Shaping an antibody against a phage portal protein

A glutamate sits in a loop of the phage portal protein from Burkholderiaceae, and the starting antibody Fv surrounds it with a phenylalanine, a histidine and a serine. All structures and outcomes here are computed, and none has been checked by experiment.

Target sequence: MTAFAYIDIADVPTHLRETSAQRIDSLTGATLIAFEGCPLIGQSEPEKPQQIEFPFPRLQAIRWQLVEWLSYYGINFTVVF

Starting design: VH: QVQLQQSDAELVKPGASVKISCKASGYTFTSYFMHWAKQKPEQGLEWIGYIVPRLDVVKYNEKFKGKATLTADKSSSTAYMQLNSLTSEDSAVYFCKRGSVGHWGQGTTLTVSS VL: DIQMTQSPASLSVSVGETVTITCRASENINGYLAWYQQKQGKSPQLLVYAADNLEDGVPSRFSGSGSGTQYSLKINSLQSEDFGSYYCQHYNTPPLTFGGGTRLEIK

Modelled complex:
């Protein structure tokens, strides 16, 4: 039921990485990451700091907005269903 | 259509504080950072910082730490900048802008005068 | 902090001439540079982003170029509505600093 999209942070353009905002989720220890213009918050685990996970929700409008953002910046992504 | 509507011009005395508002419409407020800039007459522009509404995180230009405080109200799609301990050096036009590059508000003129 | 050095500070030219404004960054900004036009009493308007991408609705007589630390805005066949002030800004890393501006005046 729950799907996720995964990216390598190295595929994110430099200015988006350098202007990103981050906060540690106190409950999980994961790093929450906001990129400018991105409709969803990504997160990374301490064990895999290069991999950013996004929700890939069933609501097609939100899913489409994420895909548009990734495609606009040429960011490779993998969806796991 | 993206619109950023700023609050009206302010005339205040030295030592006072002021809070400038920037109401956003025509896009998803929480998907973009709100940036602020200062422009003095006959001078260039200075970047003040941004607020990330979704995370409640702020990034300041070090020059403006302690002078400016950035906040946002997600329910009203409005960003705010408070300027404290005003002096004549704070007299300027202040702009909000959506993102690192893009749309600007119309500007808010602040005049600090004794 | 990355300093942006913009030149010239002012320029007096005639309609129909070609103008070039330059910005030099103190460090590599990877092409993340915007050009803005500001008319008196108005907010800045985006002309060029990512060094050489023309914003929709901007006349084709405007063009941006450059890489690394050296960037230029060119205005071919200058029109009467092009007079005003021009600013560059990098958006590579905070702080997102502006150039000092160029005032373009009618000769």
């Amino acid at each position: 039921m729950t799907a996720f999209a995964y990216i390598d942070i190295a595929d994110v353009p430099t200015h988006l990485r350098e202007t990103s905002a981050q906060r540690i989720d106190s409950l999980t220890g994961a790093t929450l990451i906001a990129f400018e213009g991105c409709p969803l918050i990504g997160q990374s685990e301490p064990e895999k700091p290069q991999q950013i996970e996004f929700p890939f929700p069933r609501l097609q409008a939100i899913r489409w907005q994420l895909v548009e953002w990734l495609s606009y910046y040429g960011i490779n992504f993998t969806v796991v269903f | 259509q993206v619109q950023l509507q700023q609050s009206d011009a302010e005339l205040v005395k030295p030592g006072a504080s002021v809070k400038i508002s920037c109401k956003a419409s025509g896009y998803t407020f929480t998907s973009y950072f709100m940036h602020w800039a200062k422009q003095k007459p006959e001078q260039g522009l200075e970047w003040i910082g941004y607020i990330v509404p979704r995370l409640d995180v702020v990034k300041y230009n070090e020059k403006f730490k302690g002078k400016a405080t950035l906040t946002a109200d997600k329910s009203s799609s409005t960003a705010y900048m408070q300027l404290n301990s005003l002096t004549s050096e704070d007299s300027a036009v202040y702009f909000c802008k959506r993102g690192s590059v893009g749309h600007w508000g119309q500007g808010t003129t602040l005049t600090v005068s004794s | 902090d990355i300093q942006m050095t913009q030149s010239p500070a002012s320029l007096s030219v005639s309609v129909g001439e070609t103008v070039t404004i330059t910005c030099r960054a103190s460090e590599n900004i990877n092409g993340y540079l915007a050009w803005y036009q500001q008319k008196q009493g108005k907010s800045p308007q985006l002309l060029v982003y990512a060094a050489d991408n023309l914003e929709d609705g901007v006349p084709s007589r405007f063009s941006g170029s450059g890489s690394g630390t050296q960037y230029s805005l060119k205005i071919n066949s200058l029109q009467s509505e092009d007079f005003g002030s021009y600013y560059c800004q990098h958006y590579n890393t905070p702080p997102l600093t502006f150039g000092g501006g160029t005032r373009l005046e009618i000769k």

The prefixes H: and L: mark the antibody's heavy and light chains, and target residues have no prefix. Numbering is sequential along each chain.

The glutamate is E36, and its partners are H:F33, H:H35 and H:S100. Nearby, CDR-H2 covers a nonpolar patch formed by A21, L32, A34 and I41, while the light chain meets the helical residues H15, E18 and T19. Each trial mutates the best design so far, called the reference.

1. What does L:Y32->R do to binding? It sharply weakens predicted binding, and the reference stays. This CDR-L1 tyrosine rests against the target's H15, whereas the arginine variant cannot be placed reliably on the target. A flexible, positively charged side chain is probably a poor substitute for a flat ring beside the histidine.

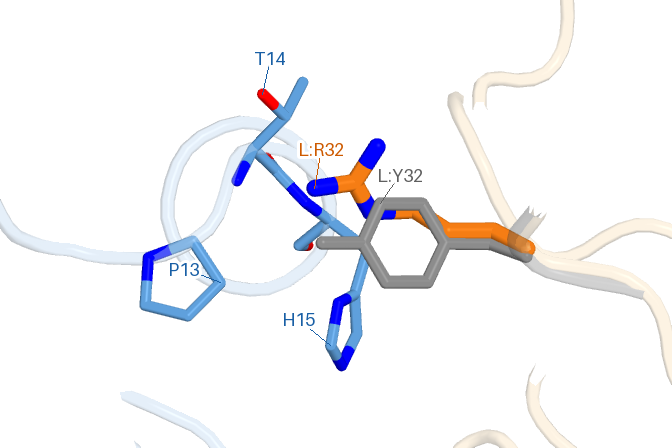
L:Y32->R is overlaid on the reference pose near P13, T14 and H15, with the old side chain gray, the new one orange and target residues blue. Here and below, any dashes link polar atoms that lie close in one sampled model; only those that persist from model to model count as bonds in the text.

2. Is H:S31->T an upgrade? Yes, a large predicted upgrade, and it becomes the reference. This CDR-H1 position keeps its backbone-to-backbone hydrogen bond with G37 and now also presses against that glycine. Threonine's extra methyl group plausibly fills space beside a residue with no side chain. Elsewhere, H:Y50 gains packing against T19, and H:V57 against R23.

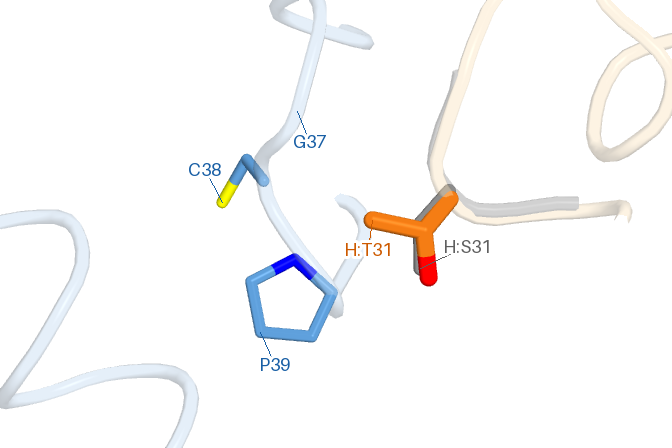
H:S31->T is shown with the target's G37, C38 and P39.

3. Is it true that H:R54->L with H:V57->I would leave binding unaffected? No, binding is predicted to drop steeply, so neither is kept. In the reference's CDR-H2, H:R54 hydrogen-bonds to the P39 backbone and lies against I41, while H:V57 touches A21 and R23. The variant has no dependable bound structure, and this trial alone cannot divide the blame.

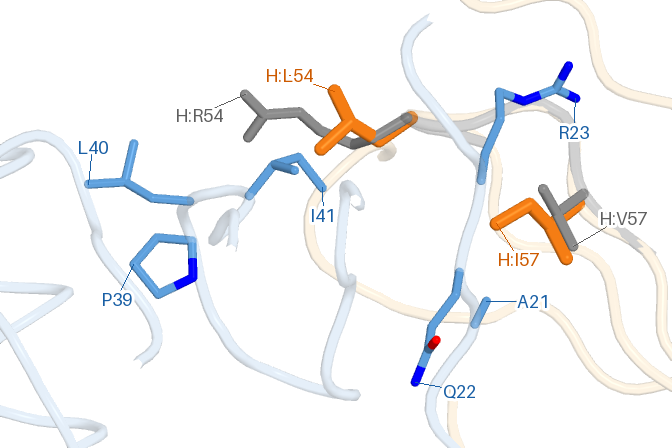
H:R54->L and H:V57->I are overlaid on the reference pose near A21, R23, P39 and I41.

4. Suppose H:R54->L goes in alone: what happens to binding? Predicted binding decreases greatly, and the reference stands. Leucine still touches I41, but its side chain cannot donate a hydrogen bond to P39, and H:V57 loses contact with R23. In these surroundings, leucine seems to give up a polar anchor for nothing in return. That could be enough to explain trial 3.

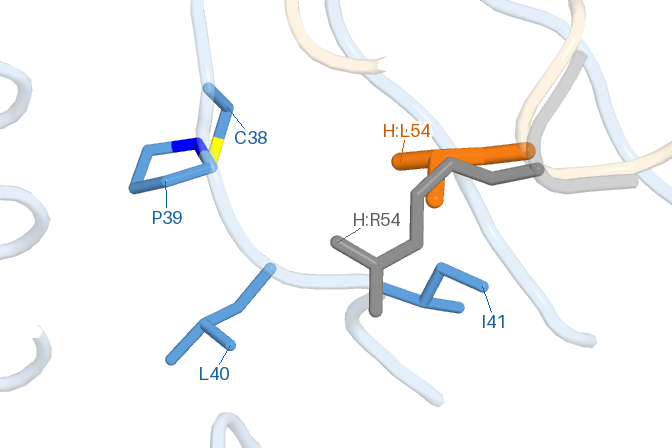
H:R54->L appears beside the target's C38, P39, L40 and I41.

5. Which binds more strongly, the L:P94->L variant or the reference? The variant is predicted to be stronger and takes over as the reference. Proline in CDR-L3 touches E18 and T19, and leucine touches only T19. The gains lie in the heavy chain, where H:Y50 and H:K59 form hydrogen bonds to the S20 backbone and H:Y50 settles against A21. Replacing the rigid proline may let these residues seat better.

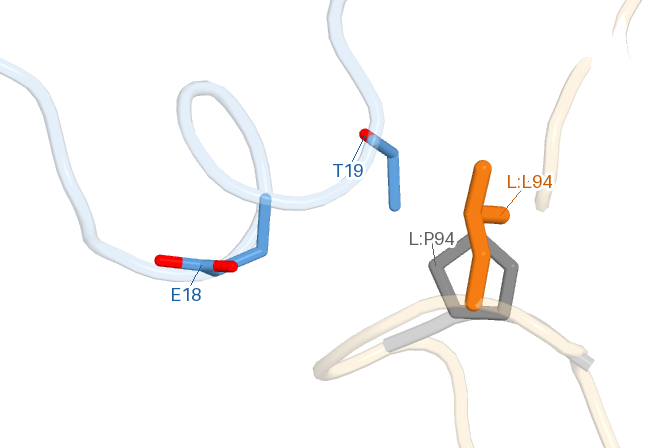
L:P94->L is shown with the target's E18 and T19.

6. What does H:V58->T do to binding? Nothing notable; predicted binding holds steady, and the valine stays. Neither side chain makes lasting contact with the target from this CDR-H2 position, which probably explains why swapping a methyl for a hydroxyl matters so little.

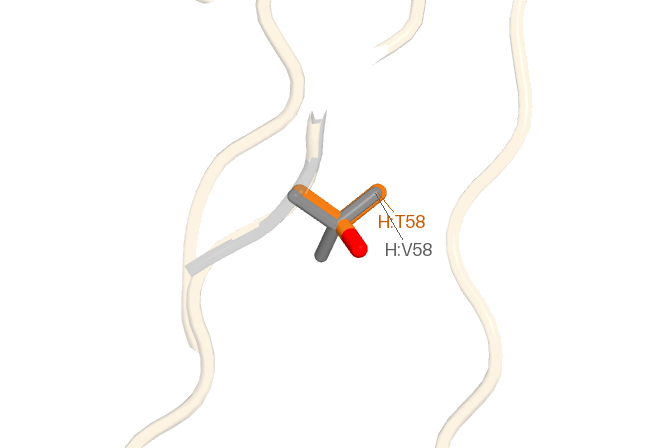
H:V58->T is shown with no target residue near enough to draw.

7. Is L:Y91->E an upgrade? No, the prediction is more of a sidegrade, and the mutation is not kept. Glutamate lies against the target's H15 as the CDR-L3 tyrosine does, although H:S100 loses its side-chain hydrogen bond to E36. Contact with the histidine from this position apparently does not require a ring.

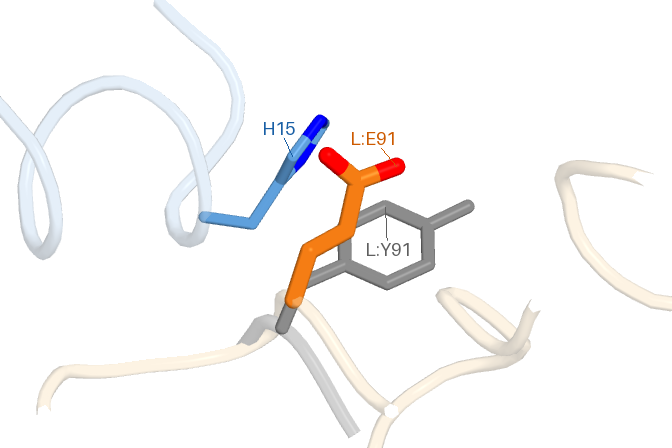
L:Y91->E appears beside the target's H15.

8. Is it true that H:F33->V would leave binding unaffected? No, predicted binding falls sharply, so the phenylalanine stays. From CDR-H1 it lies across A34, F35 and E36, and its backbone hydrogen-bonds to E36. With valine, no convincing complex emerges. A short, branched side chain probably cannot span the surface that the ring covers.

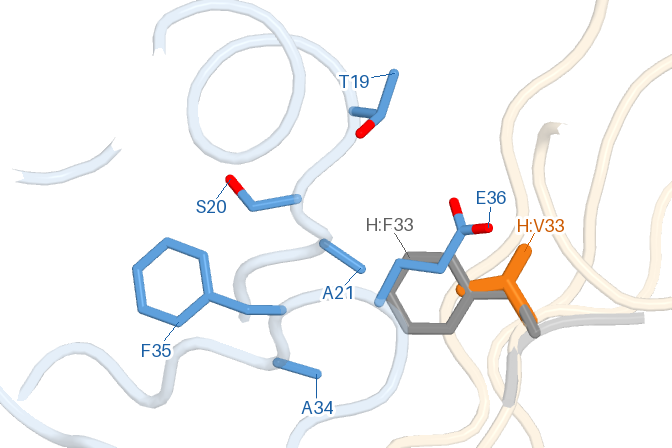
H:F33->V is shown among target residues including A21, A34, F35 and E36.

9. If H:V57->I is introduced alone, what happens to binding? Predicted binding stays put, as does the reference. Valine at this point touches R23, whereas isoleucine touches A21. Meanwhile H:V52 loses A21 and H:L55 loses A34, so the larger side chain seems to redistribute CDR-H2 packing without improving it.

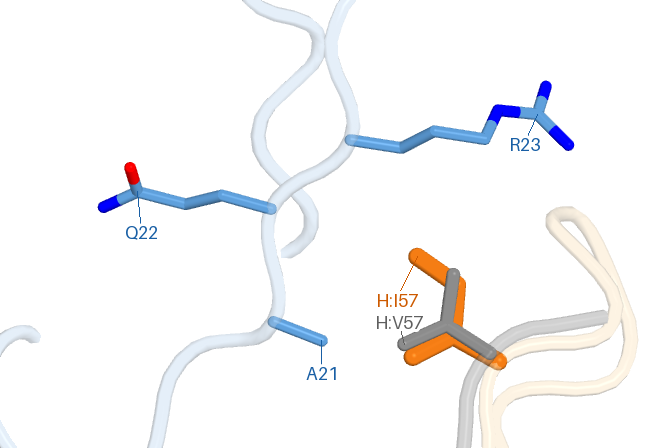
H:V57->I appears with the target's A21, Q22 and R23.

10. Which binds more strongly, the H:S100->P variant or the reference? Neither; they are predicted to be equivalent, and the serine remains. This CDR-H3 residue hydrogen-bonds to E36 through both backbone and side chain. Proline can donate through neither and simply rests against E36, while H:V52 loses A21. Packing may offset the missing bonds, or they may be worth little when water can take their place.

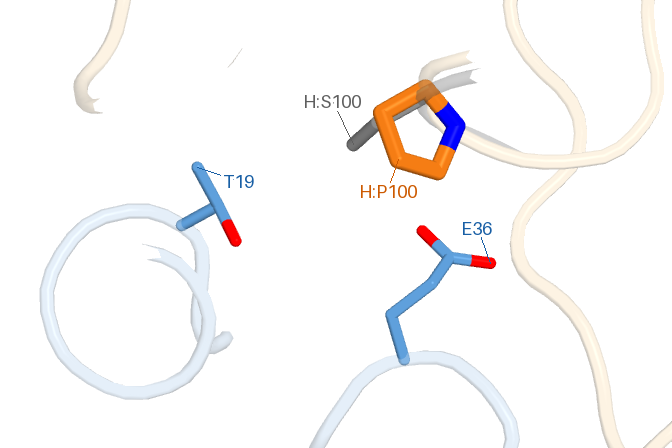
H:S100->P is shown with the target's T19 and E36.

11. What do H:R54->L and L:N92->L together do to binding? They weaken predicted binding, and both are dropped. H:L54 keeps the I41 contact but lacks the bond to P39, and H:V52 loses A21. In CDR-L3, L:N92 only grazes T14, H15, E18 and T19, whereas leucine sits against H15. That added contact apparently fails to make up for the losses in CDR-H2.

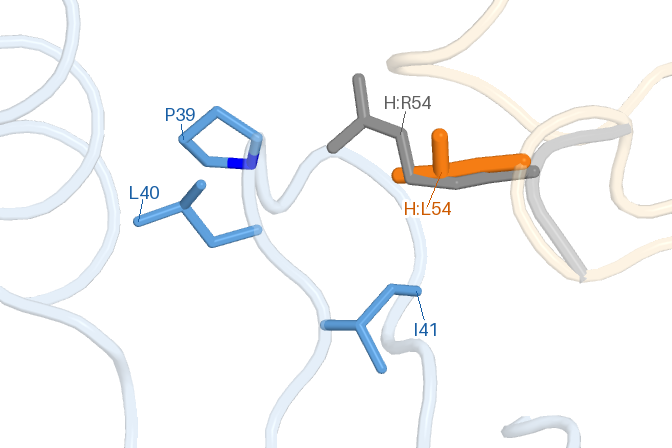
H:R54->L appears beside the target's P39, L40 and I41.

12. Is H:V57->I with L:N30->D an upgrade? No, it is a predicted sidegrade, and the reference is unchanged. Isoleucine extends the R23 contact to A21 and Q22, but again H:V52 loses A21 and H:L55 loses A34. In CDR-L1, neither asparagine nor aspartate stays in touch with the target, so the outcome fits trial 9.

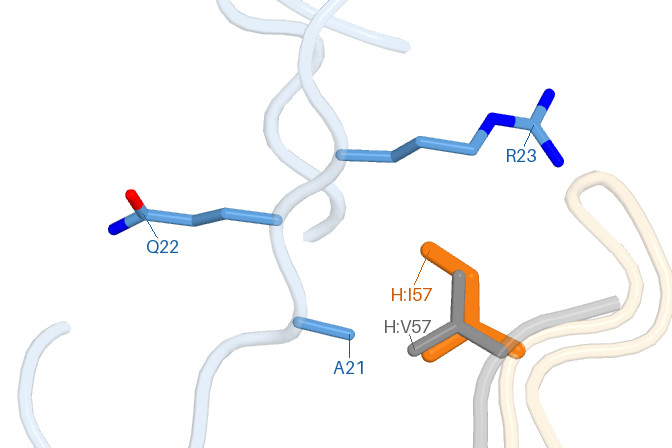
H:V57->I is shown near the target's A21, Q22 and R23.

13. Is it true that L:T93->V would leave binding unaffected? Yes, predicted binding is essentially unaffected, and the threonine stays. Both side chains lean on E18 from CDR-L3, although H:V52 loses A21 in the variant. Threonine and valine are similar in shape, which suggests that the hydroxyl adds little here.

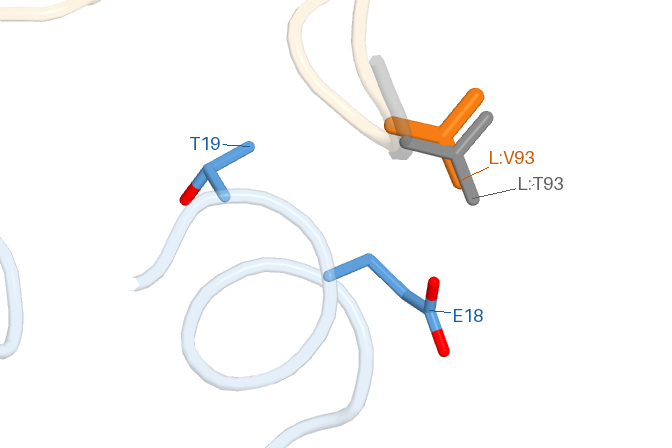
L:T93->V appears with the target's E18 and T19.

14. Suppose H:Y32->S and H:V57->I go in together: what happens to binding? Predicted binding decreases, and neither is kept. The CDR-H1 tyrosine covers G37, but serine makes no lasting contact. H:T31 loses its hydrogen bond and packing with G37 and touches P39 instead, and H:F33 loses its backbone bond to E36. Isoleucine trades R23 for A21, as it does harmlessly in trial 9. The likelier cause is therefore the missing ring, which may brace CDR-H1 against the target loop.

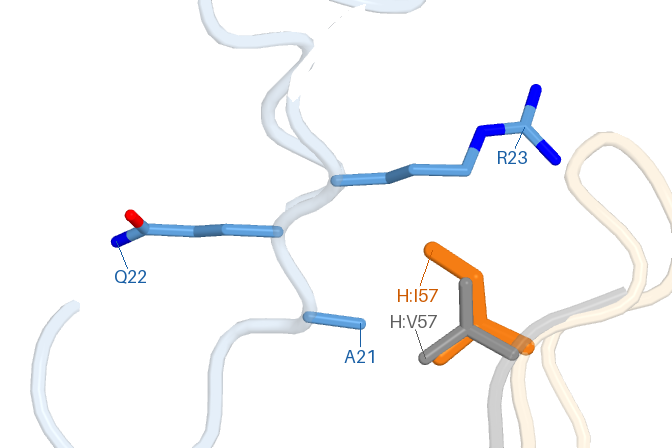
H:V57->I is drawn beside the target's A21, Q22 and R23.

15. Which binds more strongly, the variant with H:V52->A and H:R54->L or the reference? The variant is predicted to be stronger and becomes the reference. Alanine only brushes A21, where valine rests against it. H:F33 now reaches S20 and A21, and H:Y50 gains a hydrogen bond to the A21 backbone. Leucine again gives up the P39 bond, but this time meets L40 as well as I41. The smaller H:A52 may let its neighbours settle closer, making a previously costly leucine acceptable. The alanine is not tested alone, so the credit goes to the pair.

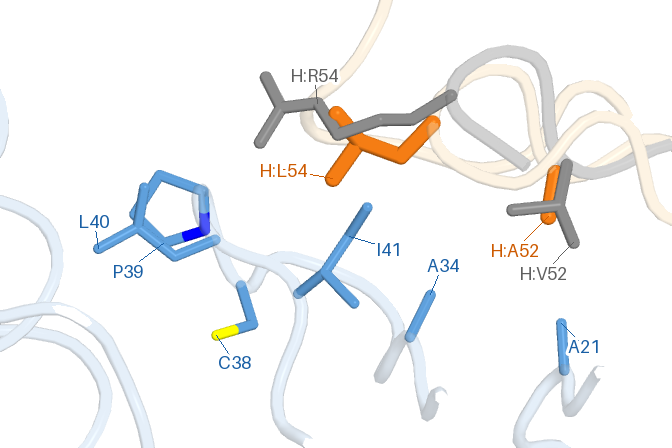
H:V52->A and H:R54->L are shown with target residues including A21, A34, L40 and I41.

16. What does H:Y32->F do to binding? Nothing notable; computed binding holds steady, and the tyrosine remains. Phenylalanine covers G37 just as tyrosine does. Read alongside trial 14, this suggests that the ring does the work and its hydroxyl is dispensable.

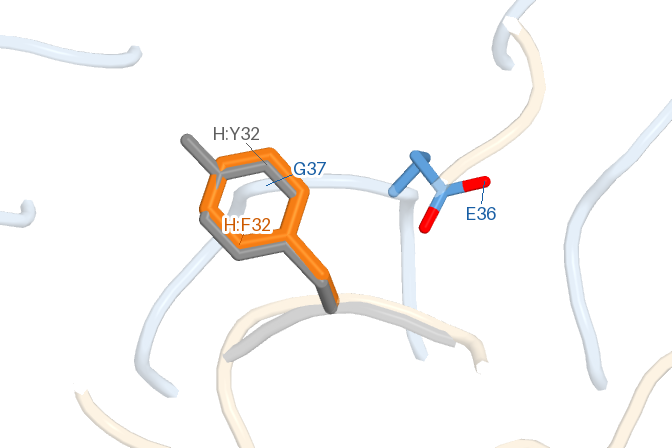
H:Y32->F appears beside the target's E36 and G37.

17. Is H:F33->Y with H:A52->L an upgrade? No, it is a severe predicted downgrade, and the reference stands. H:F33 fits against S20, A21, A34, F35 and E36, while H:A52 just skims A21. With both enlarged, the antibody finds no trustworthy placement. Crowding near A21 or burial of the new hydroxyl could be responsible, but the trial cannot separate them.

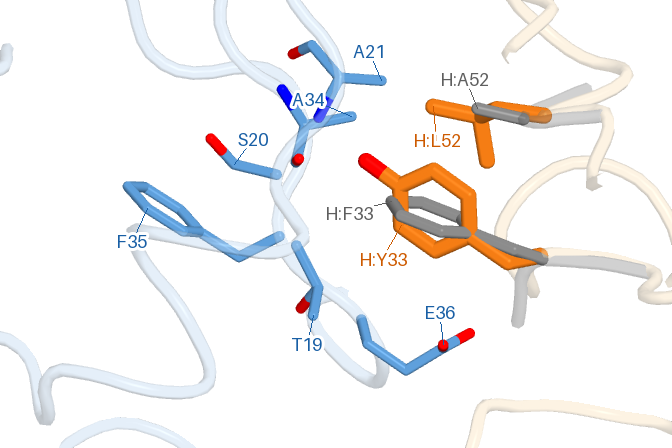
H:F33->Y and H:A52->L are overlaid on the reference pose near S20, A21, A34, F35 and E36.

The best design overall comes from trial 15 and carries H:S31->T, H:V52->A, H:R54->L and L:P94->L. It is predicted to bind far better than the starting design, and its interface is modelled with confidence.

Final design: VH: QVQLQQSDAELVKPGASVKISCKASGYTFTTYFMHWAKQKPEQGLEWIGYIAPLLDVVKYNEKFKGKATLTADKSSSTAYMQLNSLTSEDSAVYFCKRGSVGHWGQGTTLTVSS VL: DIQMTQSPASLSVSVGETVTITCRASENINGYLAWYQQKQGKSPQLLVYAADNLEDGVPSRFSGSGSGTQYSLKINSLQSEDFGSYYCQHYNTLPLTFGGGTRLEIK

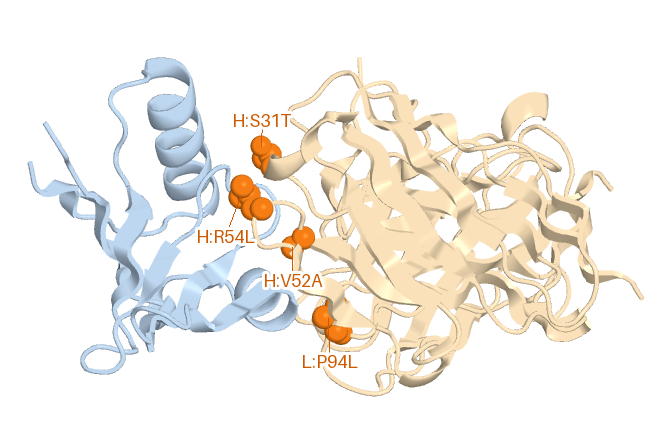
The final complex shows the target in pale blue and the binder in pale orange, with side chains that differ from the start as orange spheres.

What, then, does this target want from a binder? Along A34 to G37, the predictions favor a closely fitted CDR-H1: threonine at H:31, an aromatic ring at H:32 and phenylalanine at H:33, with backbone hydrogen bonds to E36 and G37. H:H35 also bonds to E36, though no trial tests it.

In CDR-H2, they favor a small alanine at H:52 paired with a nonpolar leucine at H:54, which meets L40 and I41. When H:52 is valine, arginine does better at H:54. Also untested but prominent in the model are H:L55 on the nonpolar patch, and H:Y50 and H:K59, which bond to the target backbone around S20. On the helix, the predictions favor keeping tyrosine at L:32 against H15 and placing leucine at L:94 against T19.

The substitutions tried at H:57, H:58, H:100, L:30, L:91 and L:93 appear tolerated but bring no predicted gain. The changes to avoid are arginine at L:32, a small side chain in place of the ring at H:32 or H:33, and larger residues at H:33 and H:52 together.